# Substitutions in a minibinder against alpha-ribazole phosphatase

Target, alpha-ribazole phosphatase: MTTIYLVRHGETFDNVRHIMQGQTHGQLNENGIKQAQELGKKLVDIHFDAYISSDLQRSFDTCKWIVGERKASQIVCTQLLRERDWGSFTGRYIPELANLNNPSEWPDDIETLDELKQRANHFLDWIKSEYPDKVILAVGHGIINKAIQSVFYDKPMNEIAVMKNADIRILQLI

Starting binder: MKKYDYDRDEFEKFVAKTGDDDLQQYADAFYDSDVDEILKEEVSKFKSPEEFYEWWKEKKEKKK

The two are predicted to dock like this:
């Protein structure tokens, strides 16, 4: 049985500024760093066989602050854990986005729900293949983590409770 | 008149009940960057999430 401690990255400057982050690297703010460090203290007695993060800086830095800087070189990065690709919405001030309430009219370059769920499936399959019977720390993002849980529990994404910054969910893969 | 006492987790349960993928994606756009206060302000204008949803559908159909 493989166990995943699934984490949403800590708070960023763009979270507070309401900027659509998507697949930008982002930067943890002071509160985000503290959130990750506090989570690391809560997890101190858990032995992780591997540390996995999206390759986006806000996620990697969260993982680094959870496990400690001395272990940063052991973090395995993957694009499978990247946030939903928001395409042309990326970097935009969210309250000013036109047609946000009509996804059928969104730019064609935004990752579809089907594509997002396929990445989530691919991530879960990769973990089962690479880390059988292991305990894994995995740091991702709000929407991709929601998709991973949706696929894992076989539930609609909107039945998955949202994760606050630095929240953790435990998935036990059989 | 009392406005809907918005809670994100309760709103997500309402969204699930609708089965409307467009509404789910709309709500998720406000999740990426912690803009829940803005979504809260929009939904809280109504007496219930059902009343918000009827308004939201009319706006989606581009009513003037």
């Amino acid at each position: 049985m493989t166990t995943i401690y699934l984490v949403r990255h800590g708070e960023t400057f763009d979270n507070v500024r309401h900027i659509m982050q998507g697949q930008t690297h982002g930067q943890l703010n002071e509160n985000g760093i503290k959130q990750a460090q506090e989570l690391g203290k809560k997890l101190v007695d858990i032995h992780f066989d591997a540390y996995i993060s999206s390759d986006l800086q806000r996620s990697f830095d969260t993982c680094k602050w959870i496990v400690g800087e001395r272990k940063a070189s052991q973090i395995v990065c993957t694009q499978l854990l990247r946030e939903r690709d928001w395409g042309s919405f990326t970097g935009r001030y969210i309250p000013e986005l036109a047609n946000l309430n009509n996804p059928s009219e969104w730019p064609d370059d935004i990752e579809t729900l089907d594509e997002l769920k396929q990445r989530a499936n691919h991530f879960l399959d990769w973990i089962k293949s690479e880390y059988p019977d292991k305990v894994i720390l995995a740091v991702g993002h709000g929407i991709i983590n929601k998709a991973i849980q949706s696929v894992f529990y076989d539930k609609p994404m909107n039945e998955i409770a949202v994760m606050k910054n630095a929240d953790i969910r435990i998935l036990q893969l059989i | 008149m009392k406005k809907y006492d918005y809670d994100r987790d309760e709103f997500e349960k309402f969204v699930a009940k609708t089965g409307d993928d467009d509404l789910q994606q709309y709500a998720d756009a406000f999740y990426d960057s912690d803009v829940d206060e803005i979504l809260k302000e929009e939904v809280s204008k109504f007496k219930s999430p059902e009343e918000f949803y009827e308004w939201w559908k009319e706006k989606k159909e581009k009513k003037k």

Every structure and binding effect described here was computed rather than measured.

## Round 1: Q to D at position 24, K to R at position 60

The variant with D24 and R60 was predicted to bind far more tightly than the starting design, and became the template for further substitutions.

In binder helix 2, Q24 had rested against target M157 and N158. D24 kept the N158 contact and formed a salt bridge with target K146, while binder E12 lost its own bridge to that lysine. In helix 4, R60 reached target N101 as well as N102. The new charge pairing was a plausible source of the gain, though neither substitution was tested alone.

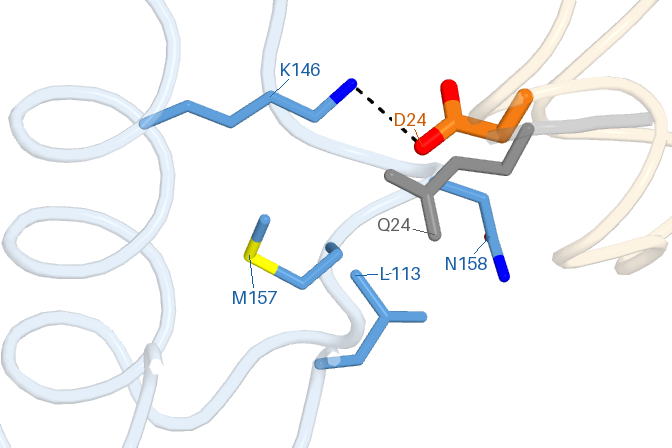
Q to D at position 24 near target K146, M157 and N158, with the old side chain gray, the new one orange and target residues blue. Here and below, any dashes link polar atoms that lie close in one sampled model; a bond that most other predictions lack is treated as absent in the text.

## Round 2: D to W at position 22, Y to V at position 31

Introducing W22 and V31 was expected to weaken the complex, so the template stayed. W22 added target W106 to the existing P103 contact, and V31 still met target V162 while gaining a backbone hydrogen bond to target R8. However, binder R8 lost its hydrogen bond to the V162 backbone, and binder D28 lost touch with V162. Those losses may have outweighed the additions.

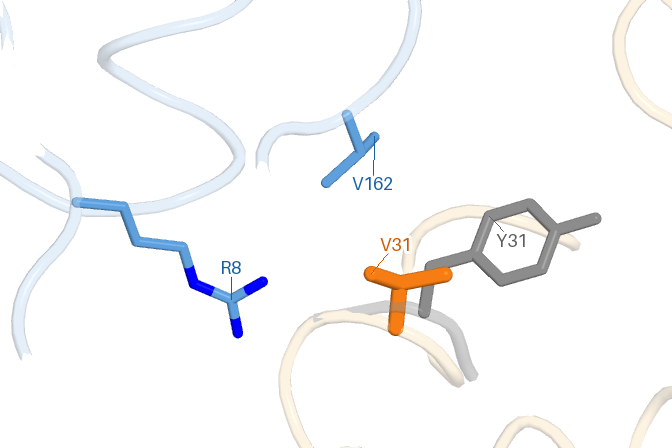
Y to V at position 31, beside target R8 and V162.

## Round 3: D to Y at position 24, Q to F at position 25

For predicted binding, Y24 with F25 was severely detrimental, and both were dropped. The variant could not be placed reliably on the target. Neither aromatic ring could supply D24's charge opposite target K146 or Q25's hydrogen-bonding amide opposite target R84, which probably mattered.

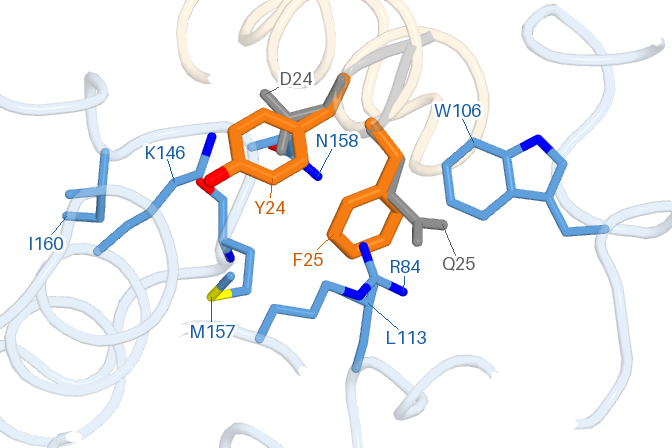
D to Y at position 24 and Q to F at position 25, overlaid on the template's pose near target R84 and K146.

## Round 4: E to D at position 12, R to Q at position 60

With D12 and Q60, the binder was modelled as looser than the template and was set aside. The shorter D12, in helix 1, no longer reached target A161, and binder R8 lost its bond to target V162. Q60 gained a hydrogen bond to the backbone of target N101, apparently too little compensation.

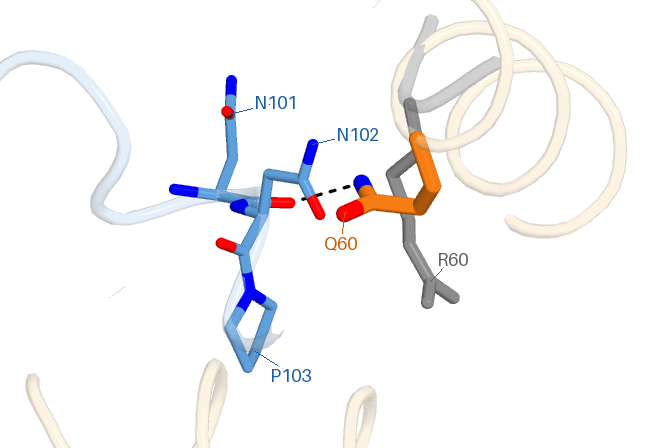
R to Q at position 60, beside target N101 and N102.

## Round 5: D to E at position 22, E to Y at position 37

E22 and Y37 together were expected to leave the complex about unchanged, and were not kept. E22 lay against target P103 as the aspartate had. In helix 3, Y37 turned a glancing contact with target H18 into packing and a hydrogen bond, without evident net benefit.

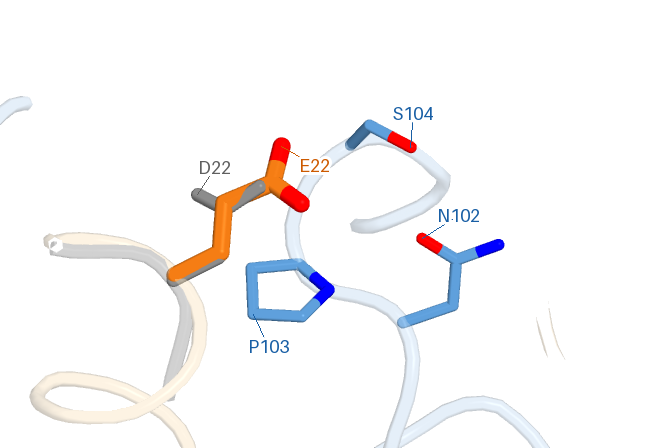
D to E at position 22, beside target P103.

## Round 6: R to D at position 8, Y to L at position 26

For computed binding, D8 with L26 was strongly detrimental, and the template stood. No dependable bound arrangement emerged. Aspartate could not donate the hydrogen bond that binder R8 had offered the target V162 backbone, and leucine lacked the ring that had covered target L100 and N101. Either loss could have been responsible.

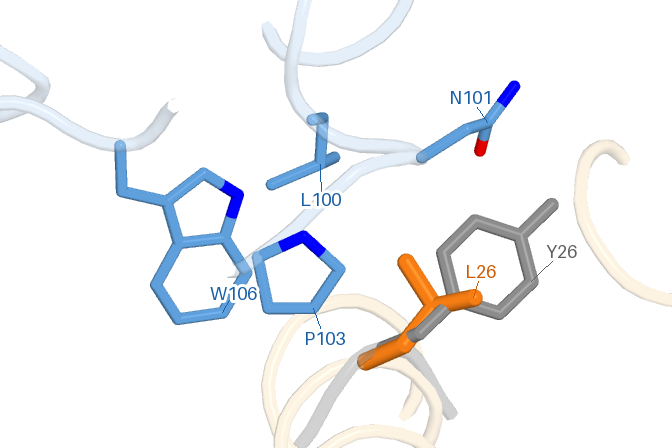
Y to L at position 26, near target L100 and N101.

## Round 7: D to Q at position 28, Y to M at position 31

The binder carrying Q28 and M31 was predicted to be far looser than the template and was discarded. Q28 still touched target I143 and K146, but lost the K146 salt bridge and the contact with target V162. M31 stayed against V162. The missing charge was a likely cause, although removing the tyrosine ring may also have hurt.

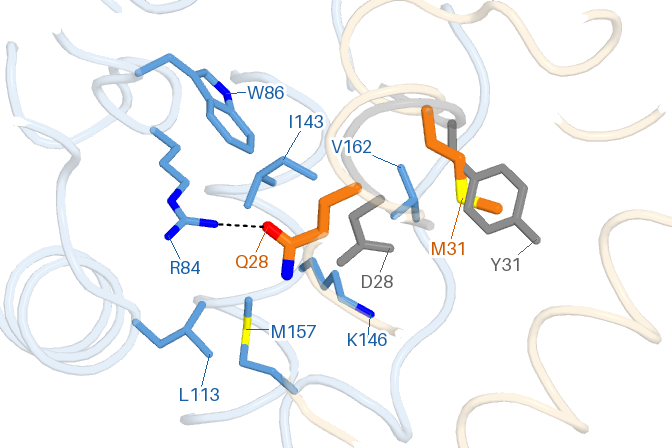
D to Q at position 28 and Y to M at position 31, near target I143, K146 and V162.

## Round 8: S to W at position 33, R to Q at position 60

W33 and Q60 were expected to weaken the complex greatly, and neither was retained. The binder's placement became uncertain. S33 had only grazed target N15, I19, M20 and I94, so tryptophan may have been too large for the space between them. Q60 had already appeared in a milder loss, but with a different partner.

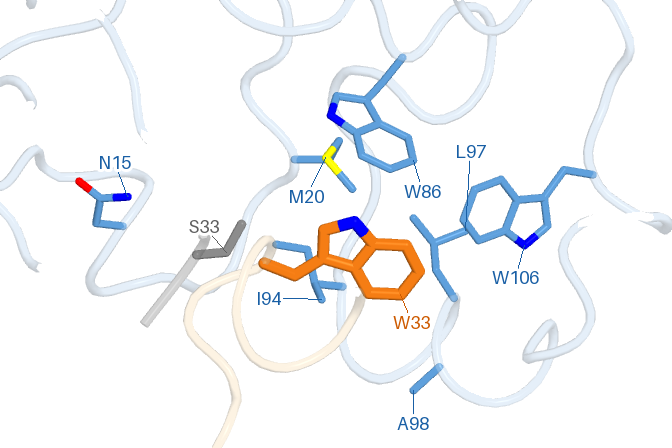
S to W at position 33, near target N15, M20 and I94.

## Round 9: D to G at position 20, R to E at position 60

For modelled binding, G20 with E60 was highly detrimental, leaving the template in place. E60 kept target N102 but lost N101. Loop position 20 only skimmed target N158 before and after, yet neighbouring binder D21 lost its hydrogen bond to N158. Glycine's flexibility may have loosened the start of helix 2.

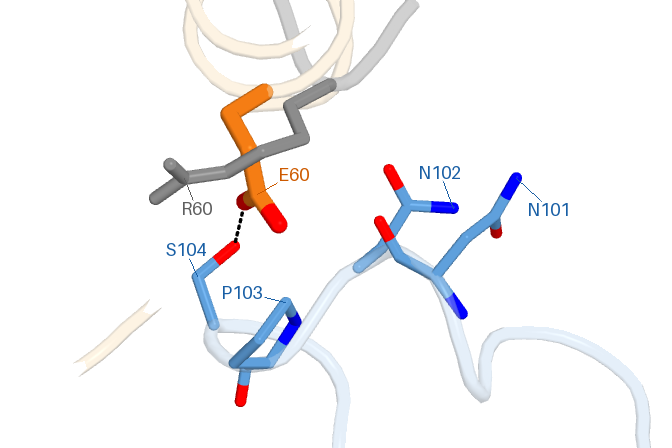
R to E at position 60, beside target N101 and N102.

## Round 10: A to N at position 16, D to V at position 22

Combining N16 and V22 gave a binder predicted to be much looser than the template, and it was dropped. A16 had sat against target E159, and D22 against target P103. Without a trustworthy model of the new complex, the contacts could not explain the loss.

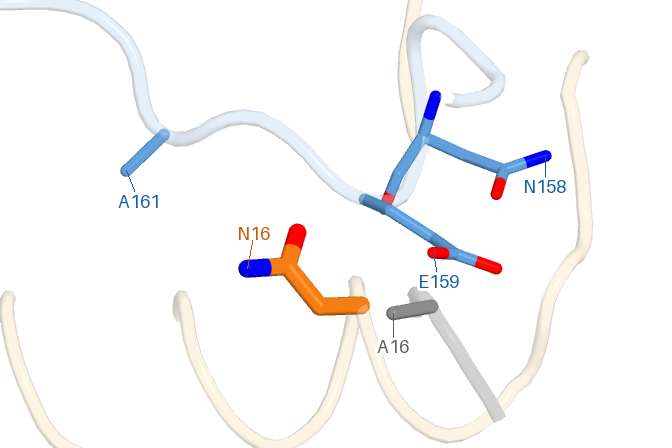
A to N at position 16, near target N158, E159 and A161.

## Round 11: A to I at position 29, D to S at position 32

I29 and S32 were expected to strengthen the complex, and both entered the template.

A29 had touched only target L100, whereas I29 also reached target M20, W86, I94 and W106, a hydrophobic cluster well suited to a branched aliphatic side chain. S32 preserved the backbone hydrogen bond to target R8 and the contact with target I143, while removing a negative charge close to target E83. Better filling and less repulsion could both have contributed, even though binder F30 lost contact with I94 and L100 in this model.

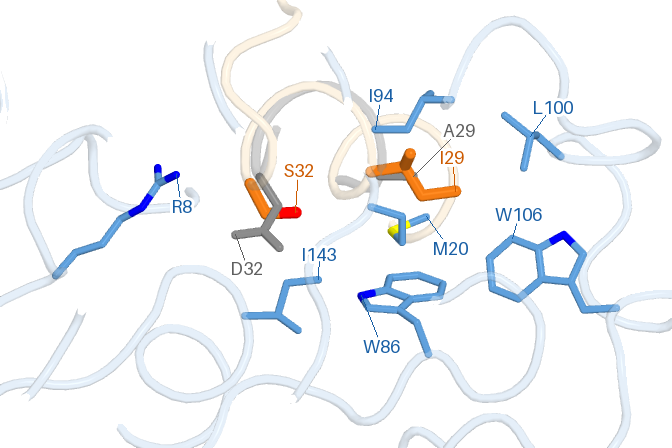
A to I at position 29 and D to S at position 32, among target R8, M20, W86, L100 and I143.

## Round 12: D to G at position 34, K to S at position 63

For predicted binding, G34 with S63 was beneficial, and both were carried forward. In the loop after helix 2, glycine gave up most of the contact with target N15 but removed a carboxylate near target E11, plausibly easing repulsion. In the binder's tail, S63 hydrogen-bonded to target N102, where K63 had bonded to target N99.

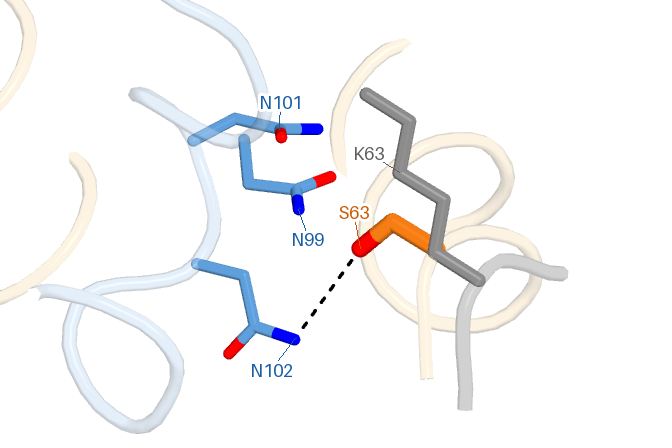
K to S at position 63, near target N99 and N102.

## Round 13: G to R at position 19, K to Q at position 64

The variant with R19 and Q64 was computed to bind far more loosely than the template and was not kept. G19 had merely brushed target N158, while R19 met target P156 and formed a salt bridge with target E159. Position 64 contributed little contact either way. Elsewhere, binder E12, D28 and Y31 lost interactions with target A161, I143 and R8, respectively, suggesting that the new bridge came at the cost of the central fit.

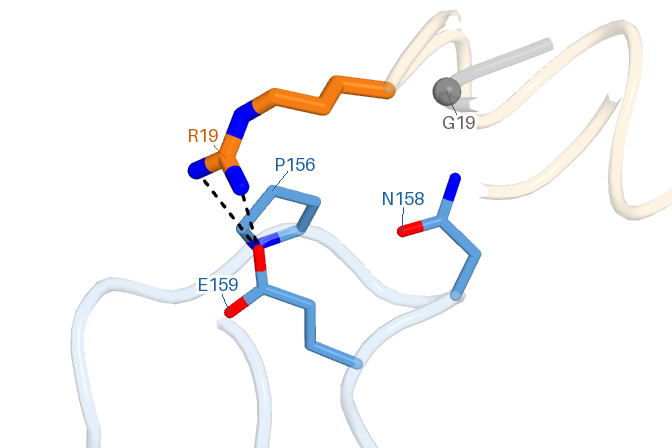
G to R at position 19, near target P156 and E159.

## Round 14: V to A at position 35, W to F at position 56

A35 and F56 were expected to strengthen the complex, and joined the template. Both smaller residues kept their partners, target H18 and N101 respectively. Nearby, binder S33 settled against target I94, the binder G34 backbone hydrogen-bonded to H18, and binder K59 reached N101. Less bulk may have let the surfaces approach more closely.

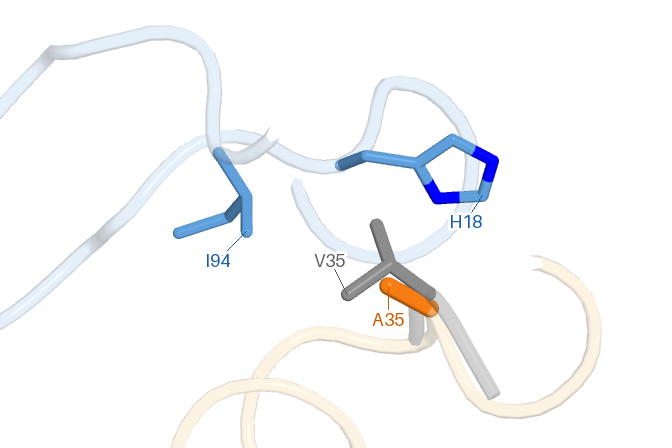
V to A at position 35, near target H18 and I94.

## Round 15: R to N at position 8, A to F at position 16

For modelled binding, N8 with F16 was sharply detrimental, and both were rejected. F16 spread from target E159 across N158 to A161, but the short N8 lost the bond to the target V162 backbone and found no lasting partner. The extra aromatic surface either failed to compensate or itself disturbed helix 1.

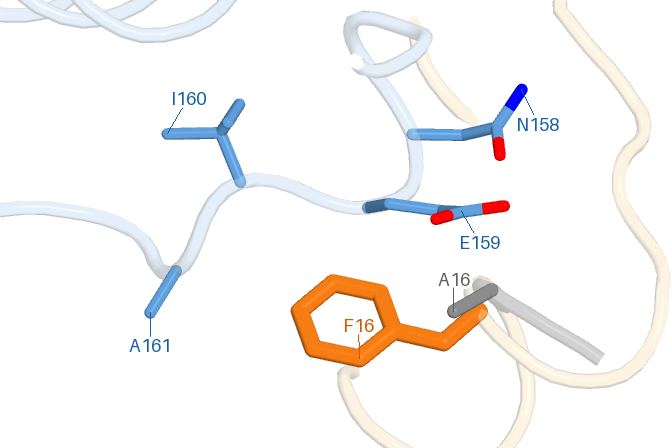
A to F at position 16, beside target N158, E159, I160 and A161.

## Round 16: F to W at position 56, K to E at position 59

With W56 and E59, the binder was predicted to be about as tight as the template, which was retained. Either ring lay against target N101, while E59 largely withdrew from it. This hinted that A35 had mattered more than F56 in round 14, although the accompanying charge reversal left that uncertain.

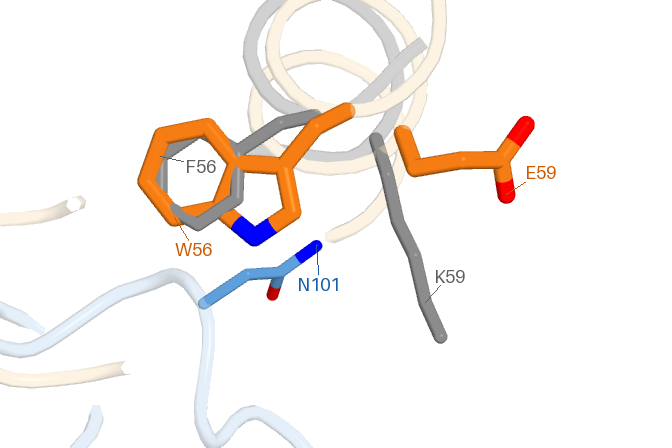
F to W at position 56 and K to E at position 59, beside target N101.

## The final design and the target's preferences

The best design came from round 14, combined the substitutions of rounds 1, 11, 12 and 14, and was predicted to bind far better than the start.

Final binder: MKKYDYDRDEFEKFVAKTGDDDLDQYADIFYSSGADEILKEEVSKFKSPEEFYEWFKEKREKSK

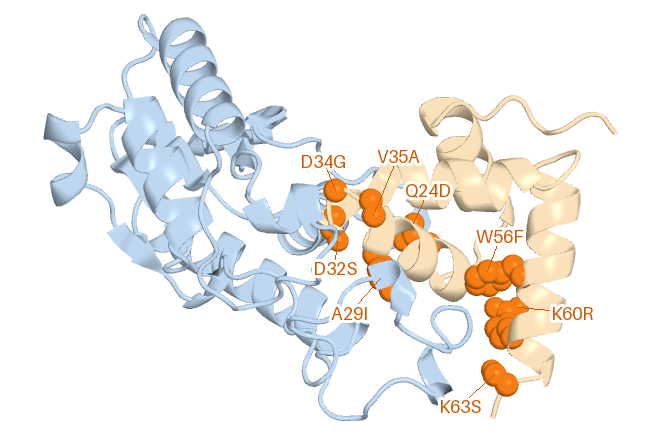
The final complex, with the target pale blue, the binder pale orange and side chains that differ from the start as orange spheres.

The predictions favored an interface built on binder helix 2: acidic D24 and D28 at target K146, polar Q25 at target R84, and hydrophobic I29 among target M20, W86, I94, L100 and W106, with aromatic residues at binder positions 26, 30 and 31. On the flanks, they favored a long hydrogen-bond donor at position 8 for the target V162 backbone, and arginine at 60 against target N101 and N102. Small, uncharged residues suited positions 32 to 35.

They argued against acids near target E83 and E11, aromatics replacing the polar pair at 24 and 25, and larger residues at 16, 19 or 33. Added contacts often failed to pay when established ones were lost. Since substitutions always came in pairs, each single-position preference remained an inference.